The starting design was an antibody Fv set against a largely helical patch on a DOD-type homing endonuclease domain-containing protein. No binder here was made or tested in a lab, so both the structures and the binding effects are computed predictions.

Target: MVEFSRKVLSGFEVSSISDKTEYVRGYFDAEGSVPLNGSRPYIYFCQKDKKSLEEIKCFLAELGIACGEIHNPSTREDPNYWRFFVGAKSYSDFARVIGSRHPVKQRILEKMI

Starting design: VH: EVQLLESGGDLIQPGGSLRLSCAASGVTVEDIHLSWVRQAPGKGLEWVSIIYFGDRTFYADSVKGRFTISRDNSKNTLYLQMHSLRAEDTAVYYCARAEIKTPMSVWGKGTTVTVSS VL: DIVMTQSPSFLSASVGDRVTITCRASQGIDDSLAWYQQKPGKAPKLLIQAASTLASGVPSRFSGSGSGTEFTLTISSLQPEDFATYYCQQSSRIPFTFGQGTKVEIK

Folding the sequences together gives this model.
Amino acid sequence: MVEFSRKVLSGFEVSSISDKTEYVRGYFDAEGSVPLNGSRPYIYFCQKDKKSLEEIKCFLAELGIACGEIHNPSTREDPNYWRFFVGAKSYSDFARVIGSRHPVKQRILEKMI
Amino acid sequence: EVQLLESGGDLIQPGGSLRLSCAASGVTVEDIHLSWVRQAPGKGLEWVSIIYFGDRTFYADSVKGRFTISRDNSKNTLYLQMHSLRAEDTAVYYCARAEIKTPMSVWGKGTTVTVSS
Amino acid sequence: DIVMTQSPSFLSASVGDRVTITCRASQGIDDSLAWYQQKPGKAPKLLIQAASTLASGVPSRFSGSGSGTEFTLTISSLQPEDFATYYCQQSSRIPFTFGQGTKVEIK
């Protein structure tokens, strides 16, 4: 999957609220997950690079969106698979503030607005 | 101290257009969520629109397609552009600082829009 | 849309009385409820957020309780300056709907 380039390679710096919002949205469009078939609501991010997930979690916190701990759900099957969930009380906050440009993900997020 | 001051209310004919402004001080509009709430004469409060920091916007069904909420970060000002105005849009319009969990924490004094023949 | 229904619509009470205003949501909203006070000719003022959290600068005689669909605003000892209209508002779902208001008159 596409790894986000660090700001140095692109010359891009993520510092303003607007930049952080756009960065998180793009990351979610690439790496985020929502229930596709009407299962229980969830929003999570996953990545092989734990450090980039830590950065996204930090940006979400700065945007007022609560998240759970970063964990590896199946170390036996993939020791380099990290994820965290958006907290249930922040689903609507995520849908309202972040949203998605991915049509399927956005349609699912709209149920949480 | 955060302060919000609305302006641009006027008497206008049905079908007309009007833009309301909300000047902010003590806070940067880019860093907060902002909402419009209106109150028709002698009536209760009605939520109109919200803009979240960033660019996501939402509207009440009664104004969707006719009203546009926006902000100009360089002027530290929120706007409500209104088109196709109707008599039922007659109200005092308040802007308010919205919080994620508390939608209307700080209110302006309001500006009056009257839509009448 | 989530319909918010306040009870009563009008209330007349004496200084010192305990006043209770009820707000009912048509769907569960957890604790996503705010109370506002509005005096004639003035903008609304936030009293209570998250159903029970007193906003800064609000006198301790005001309190809120409830979760889910039933909420109350209580004024423990009504003061002359509490003559106003009170609104509840839910923030669980857009549109953020208000109750119809409760006008409190002091005898």

Binder residues are marked VH or VL and numbered sequentially along each chain, not by an antibody numbering scheme.

The Fv gathered around the target's R96. VH Y52 and F58 from CDR-H2 packed against it, as did VL I94 and F96 from CDR-L3, while the backbone of VL S91 and S92 hydrogen-bonded to it. Farther out, VH F53 lay on a hydrophobic patch, VH R56 and VL R93 bonded to the target's backbone, and VH K101 formed a salt bridge with target D93.

## VL F96W

In this binder, VL F96W was predicted to reduce binding sharply. The phenylalanine in CDR-L3 had packed against target R96, but with tryptophan the complex could not be modelled reliably. The larger ring may not have fitted among the residues surrounding that arginine.

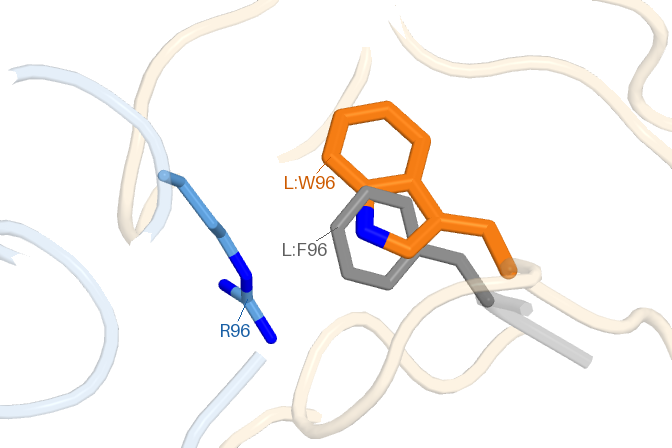
VL F96W beside target R96, with the old side chain in gray, the new one in orange and the target in blue. These views use one predicted model apiece and draw its polar contacts as dashes; only those that persist from model to model count as bonds in the text.

## VL R93F

Following VL R93F, the complex showed greatly impaired predicted binding. This CDR-L3 arginine had hydrogen-bonded to the backbone of target K111. A phenylalanine side chain cannot donate such a bond, which may be why the mutant had no convincing placement on the target.

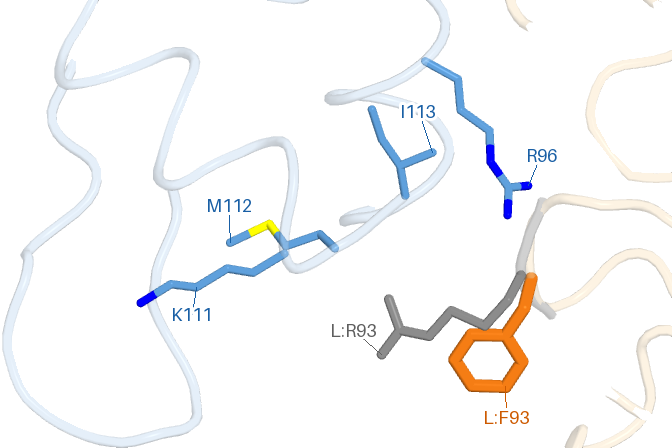
VL R93F with target R96, K111, M112 and I113.

## VL I94A

With VL I94A in place, the target was predicted to be engaged far worse than by the current lead, still the starting design. The isoleucine had packed against both R96 and I113 of the target. No reliable pose emerged with alanine, whose lone methyl group probably left that space unfilled.

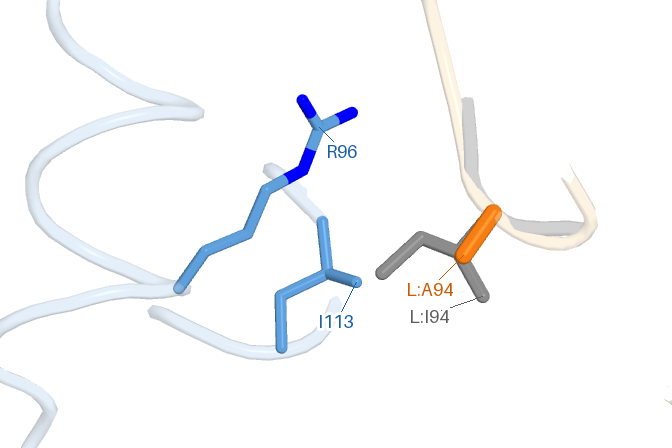
VL I94A, overlaid on the earlier design's pose, with target R96 and I113.

## VL I94Y

For VL I94Y, the computed verdict was a large loss. Tyrosine offered more bulk to target R96 and I113, yet the pose was again uncertain. Since both shrinking and enlarging the residue had failed, the site seemed to favor isoleucine's compact, branched shape.

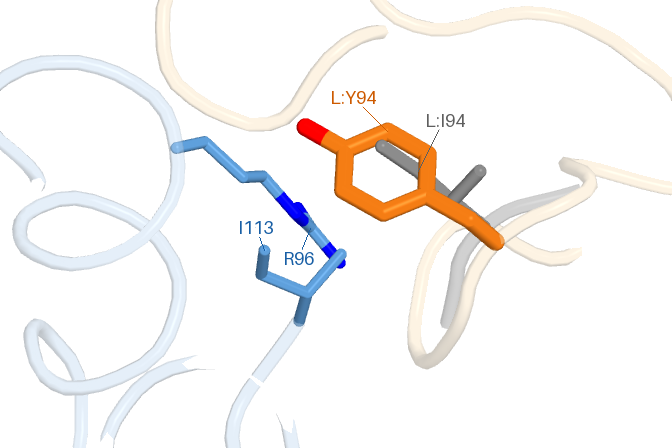
VL I94Y, overlaid on the earlier design's pose, with target R96 and I113.

## VH E30L

VH E30L did not appreciably alter this binder's predicted binding. The glutamate in CDR-H1 had only grazed target S16, I17 and S18, and leucine just brushed S18. VH H33 and I100 picked up packing against target V97, without a net benefit. This edge position apparently contributed little, and the current lead stayed.

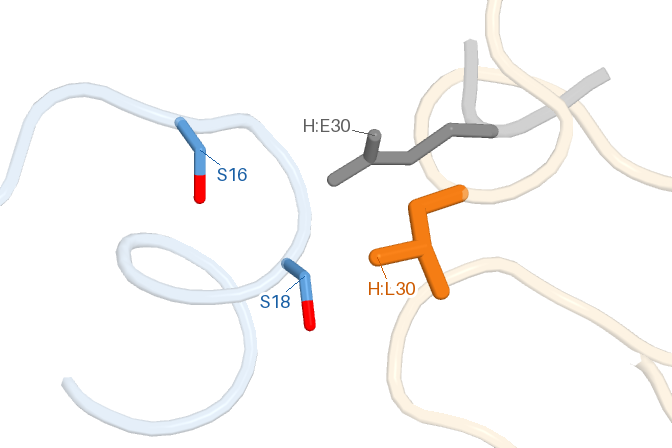
VH E30L near target S16 and S18.

## VH I100L

After VH I100L, the complex showed improved binding in the model. The isoleucine in CDR-H3 had made only glancing contact with target L63, G64 and D93, whereas leucine packed against G64 and D93. Leucine is the same size but branches farther from the backbone, which probably put its bulk within reach of the surface. This mutant became the current lead.

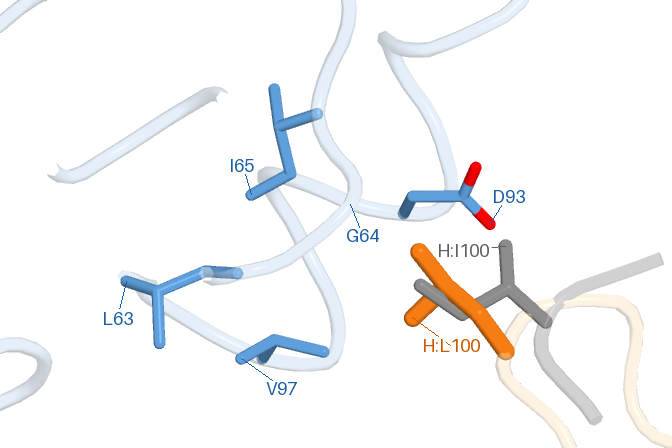
VH I100L with target L63, G64, I65, D93 and V97.

## VH F53E

With VH F53E, predicted engagement of the target was worse than with the current lead. The CDR-H2 phenylalanine had covered target I17, L63 and V97. Glutamate kept I17 and L63 but not V97, and VH R56 lost its packing on target I98. A likely cost was holding a charged group, which prefers water, against hydrophobic side chains.

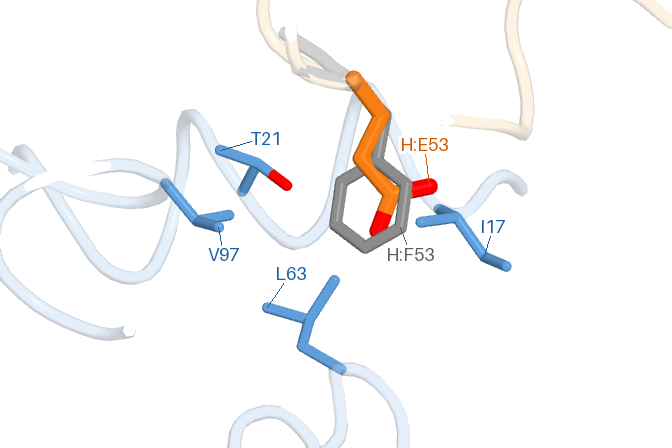
VH F53E with target I17, T21, L63 and V97.

## VH Y52W

VH Y52W came out as a large predicted loss. The tyrosine had packed against target R96 and V97 at the center of the interface, and the mutant could not be placed with confidence. Tryptophan lacks the hydroxyl and has a broader ring, so either chemistry or crowding could have been responsible.

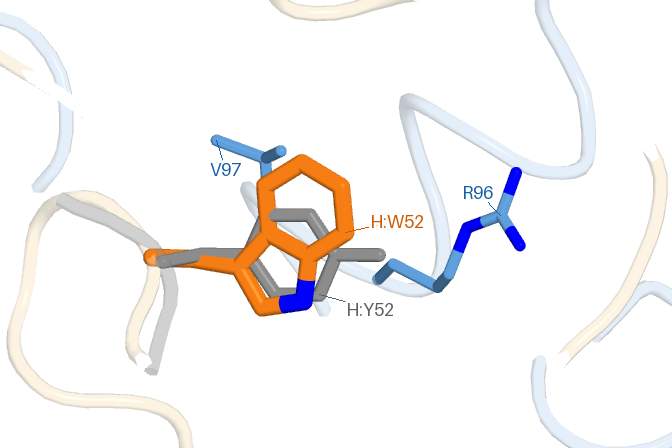
VH Y52W with target R96 and V97.

## VL I94R

In this binder, VL I94R was expected to weaken binding greatly. It left no dependable pose to replace isoleucine's packing on target R96 and I113. A positive charge next to R96 would be unwelcome, but the losses with neutral alanine and tyrosine suggested that fit mattered too.

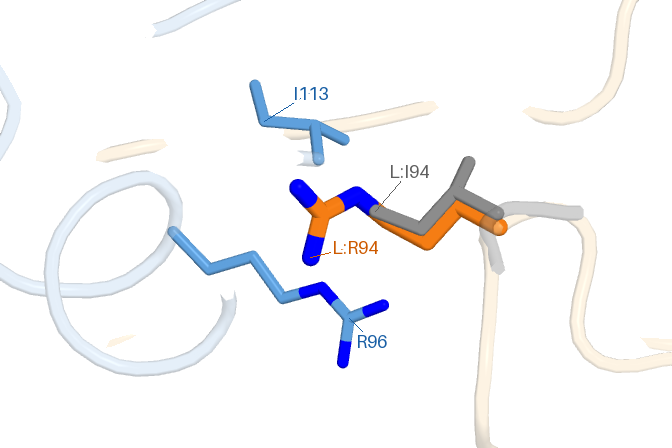
VL I94R, overlaid on the earlier design's pose, with target R96 and I113.

## VH F58L

Following VH F58L, modelled binding was impaired. Phenylalanine had packed on target R96 and I113, but leucine held only I113, and VL I94 also lost its packing on R96. A flat aromatic ring suits an arginine side chain, and this one may also have steadied the neighboring contact.

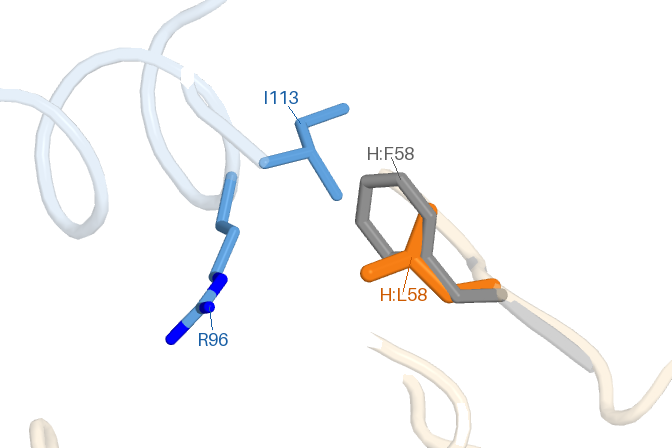
VH F58L with target R96 and I113.

## VL F96Y

With VL F96Y in place, the model had the target engaged far worse than by the current lead. Phenylalanine had packed against target R96, whereas tyrosine scarcely reached it. The only addition was a hydroxyl, so this result and the earlier tryptophan pointed to a site with little room for anything larger or more polar.

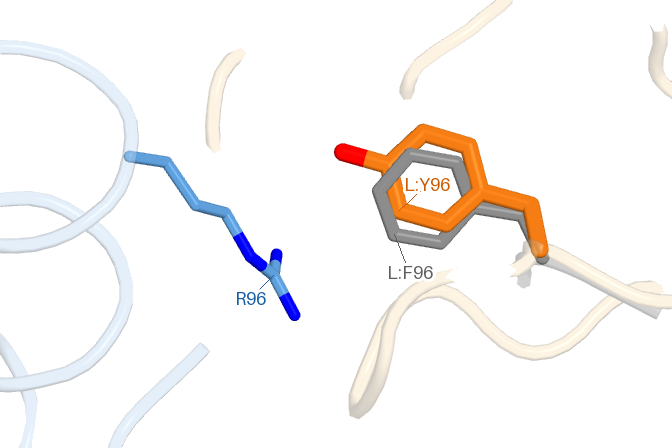
VL F96Y beside target R96.

## VH R56L

The predicted verdict on VH R56L was a heavy loss. This CDR-H2 arginine had hydrogen-bonded to the backbone of target A95 and R96 while lying along V97, I98 and G99. Leucine is shorter and cannot make those bonds, which plausibly explained the absence of a trustworthy pose.

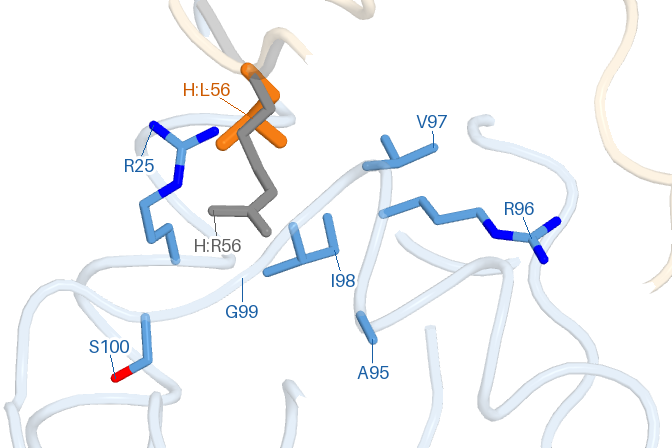
VH R56L, overlaid on the earlier design's pose, with target R25 and A95 through S100.

## VH E30A

In this binder, VH E30A left predicted binding about the same. In the current lead the glutamate rested against target S18, while alanine made no consistent contact. As with leucine, the position seemed indifferent to the swap, and the edit was not kept.

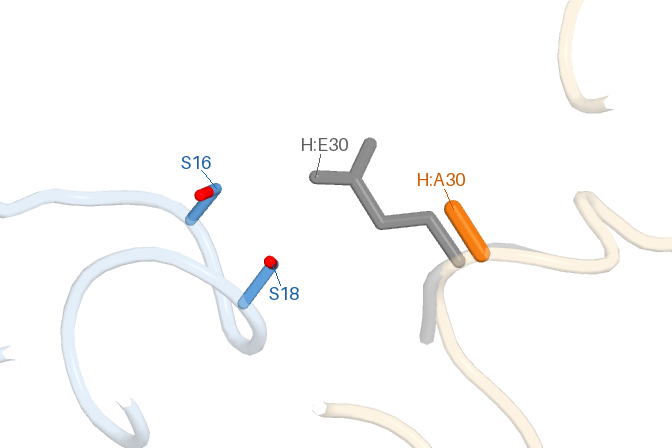
VH E30A near target S16 and S18.

## VH P103G

Following VH P103G, the complex showed better predicted binding. Neither proline nor glycine at this CDR-H3 position made steady contact with the target, so contacts did not explain the gain. Glycine allows backbone angles that proline forbids and may have let the loop settle. The edit joined VH I100L in the current lead.

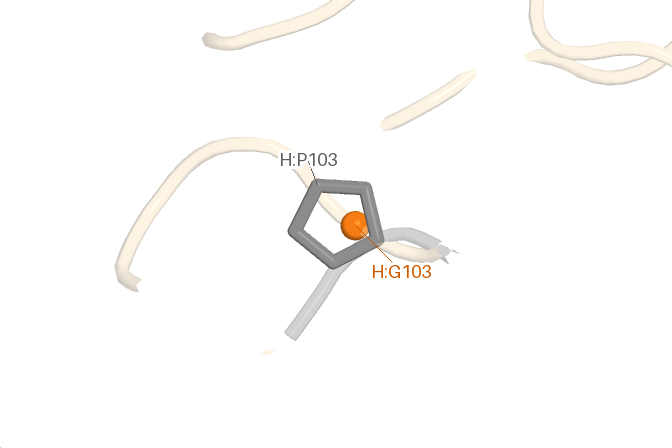
VH P103G, with no target residue close enough to be drawn.

## VL R93W

With VL R93W, the target was predicted to be held less well than by the current lead. By this stage the arginine packed on target M112 and hydrogen-bonded to its backbone. Tryptophan packed on M112 and I113 but lost the bond. Elsewhere, VH K101 gained packing on target D93 and VH L100 lost it on V97. Together with the phenylalanine mutant, this suggested that aromatic bulk was a poor substitute for the backbone bond.

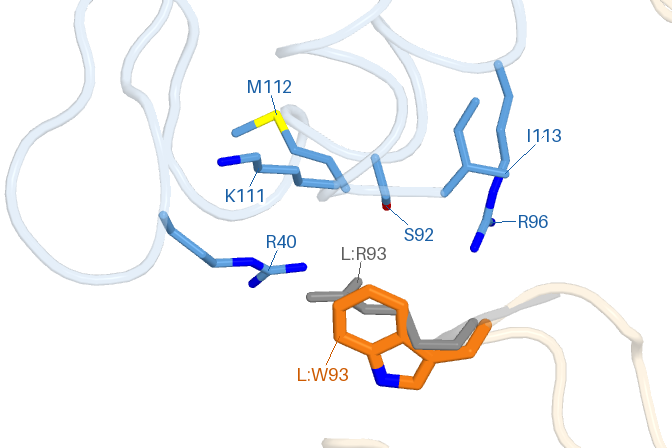
VL R93W with target R40, S92, R96, K111, M112 and I113.

## VH F53T

For VH F53T, the computed verdict was a gain. Threonine gave up phenylalanine's packing on target L63 and V97, kept I17, and hydrogen-bonded to T21. Nearby, VH D31 gained a bond to the backbone of target I17, VH Y52 gained one to R96, and VH H33 packed on V97, which VH R56 no longer did. Unlike glutamate, a small, uncharged polar residue apparently suited this spot and may have let the loops sit closer. The edit was kept.

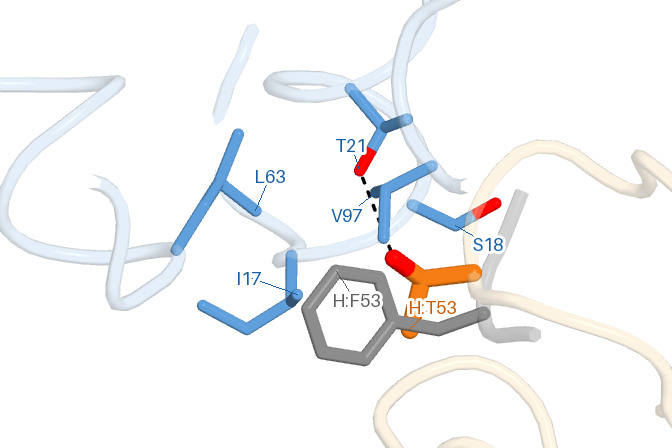
VH F53T with target I17, S18, T21, L63 and V97.

## The final design

The best design carried VH I100L, P103G and F53T, with VL unchanged. It was predicted to bind far better than the start, and its interface was modelled with confidence.

Final design: VH: EVQLLESGGDLIQPGGSLRLSCAASGVTVEDIHLSWVRQAPGKGLEWVSIIYTGDRTFYADSVKGRFTISRDNSKNTLYLQMHSLRAEDTAVYYCARAELKTGMSVWGKGTTVTVSS VL: DIVMTQSPSFLSASVGDRVTITCRASQGIDDSLAWYQQKPGKAPKLLIQAASTLASGVPSRFSGSGSGTEFTLTISSLQPEDFATYYCQQSSRIPFTFGQGTKVEIK

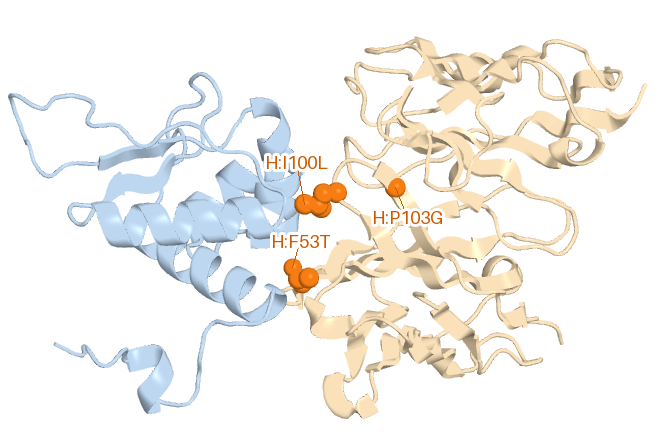
The whole final complex, with the target in pale blue, the binder in pale orange and the side chains that differ from the start as orange spheres.

## What this target wants

The predictions favor a closely fitted surround for target R96: tyrosine at VH 52, phenylalanine at VH 58 and VL 96, and branched isoleucine at VL 94. They also favor arginines at VH 56 and VL 93, where long hydrogen-bond donors can reach the target's backbone. The salt bridge from VH K101 to target D93 and the backbone bonds from VL S91 and S92 to R96 were present in both the starting and final designs, though those positions were never edited.

Around that core, the models prefer leucine at VH 100 against target G64, D93 and V97, small polar threonine at VH 53 beside I17 and T21, and glycine at VH 103, away from direct contact. VH 30 appears tolerant. The predictions argue against resizing the residues around R96, trading either arginine for a hydrophobic side chain, or placing a negative charge against I17 and L63.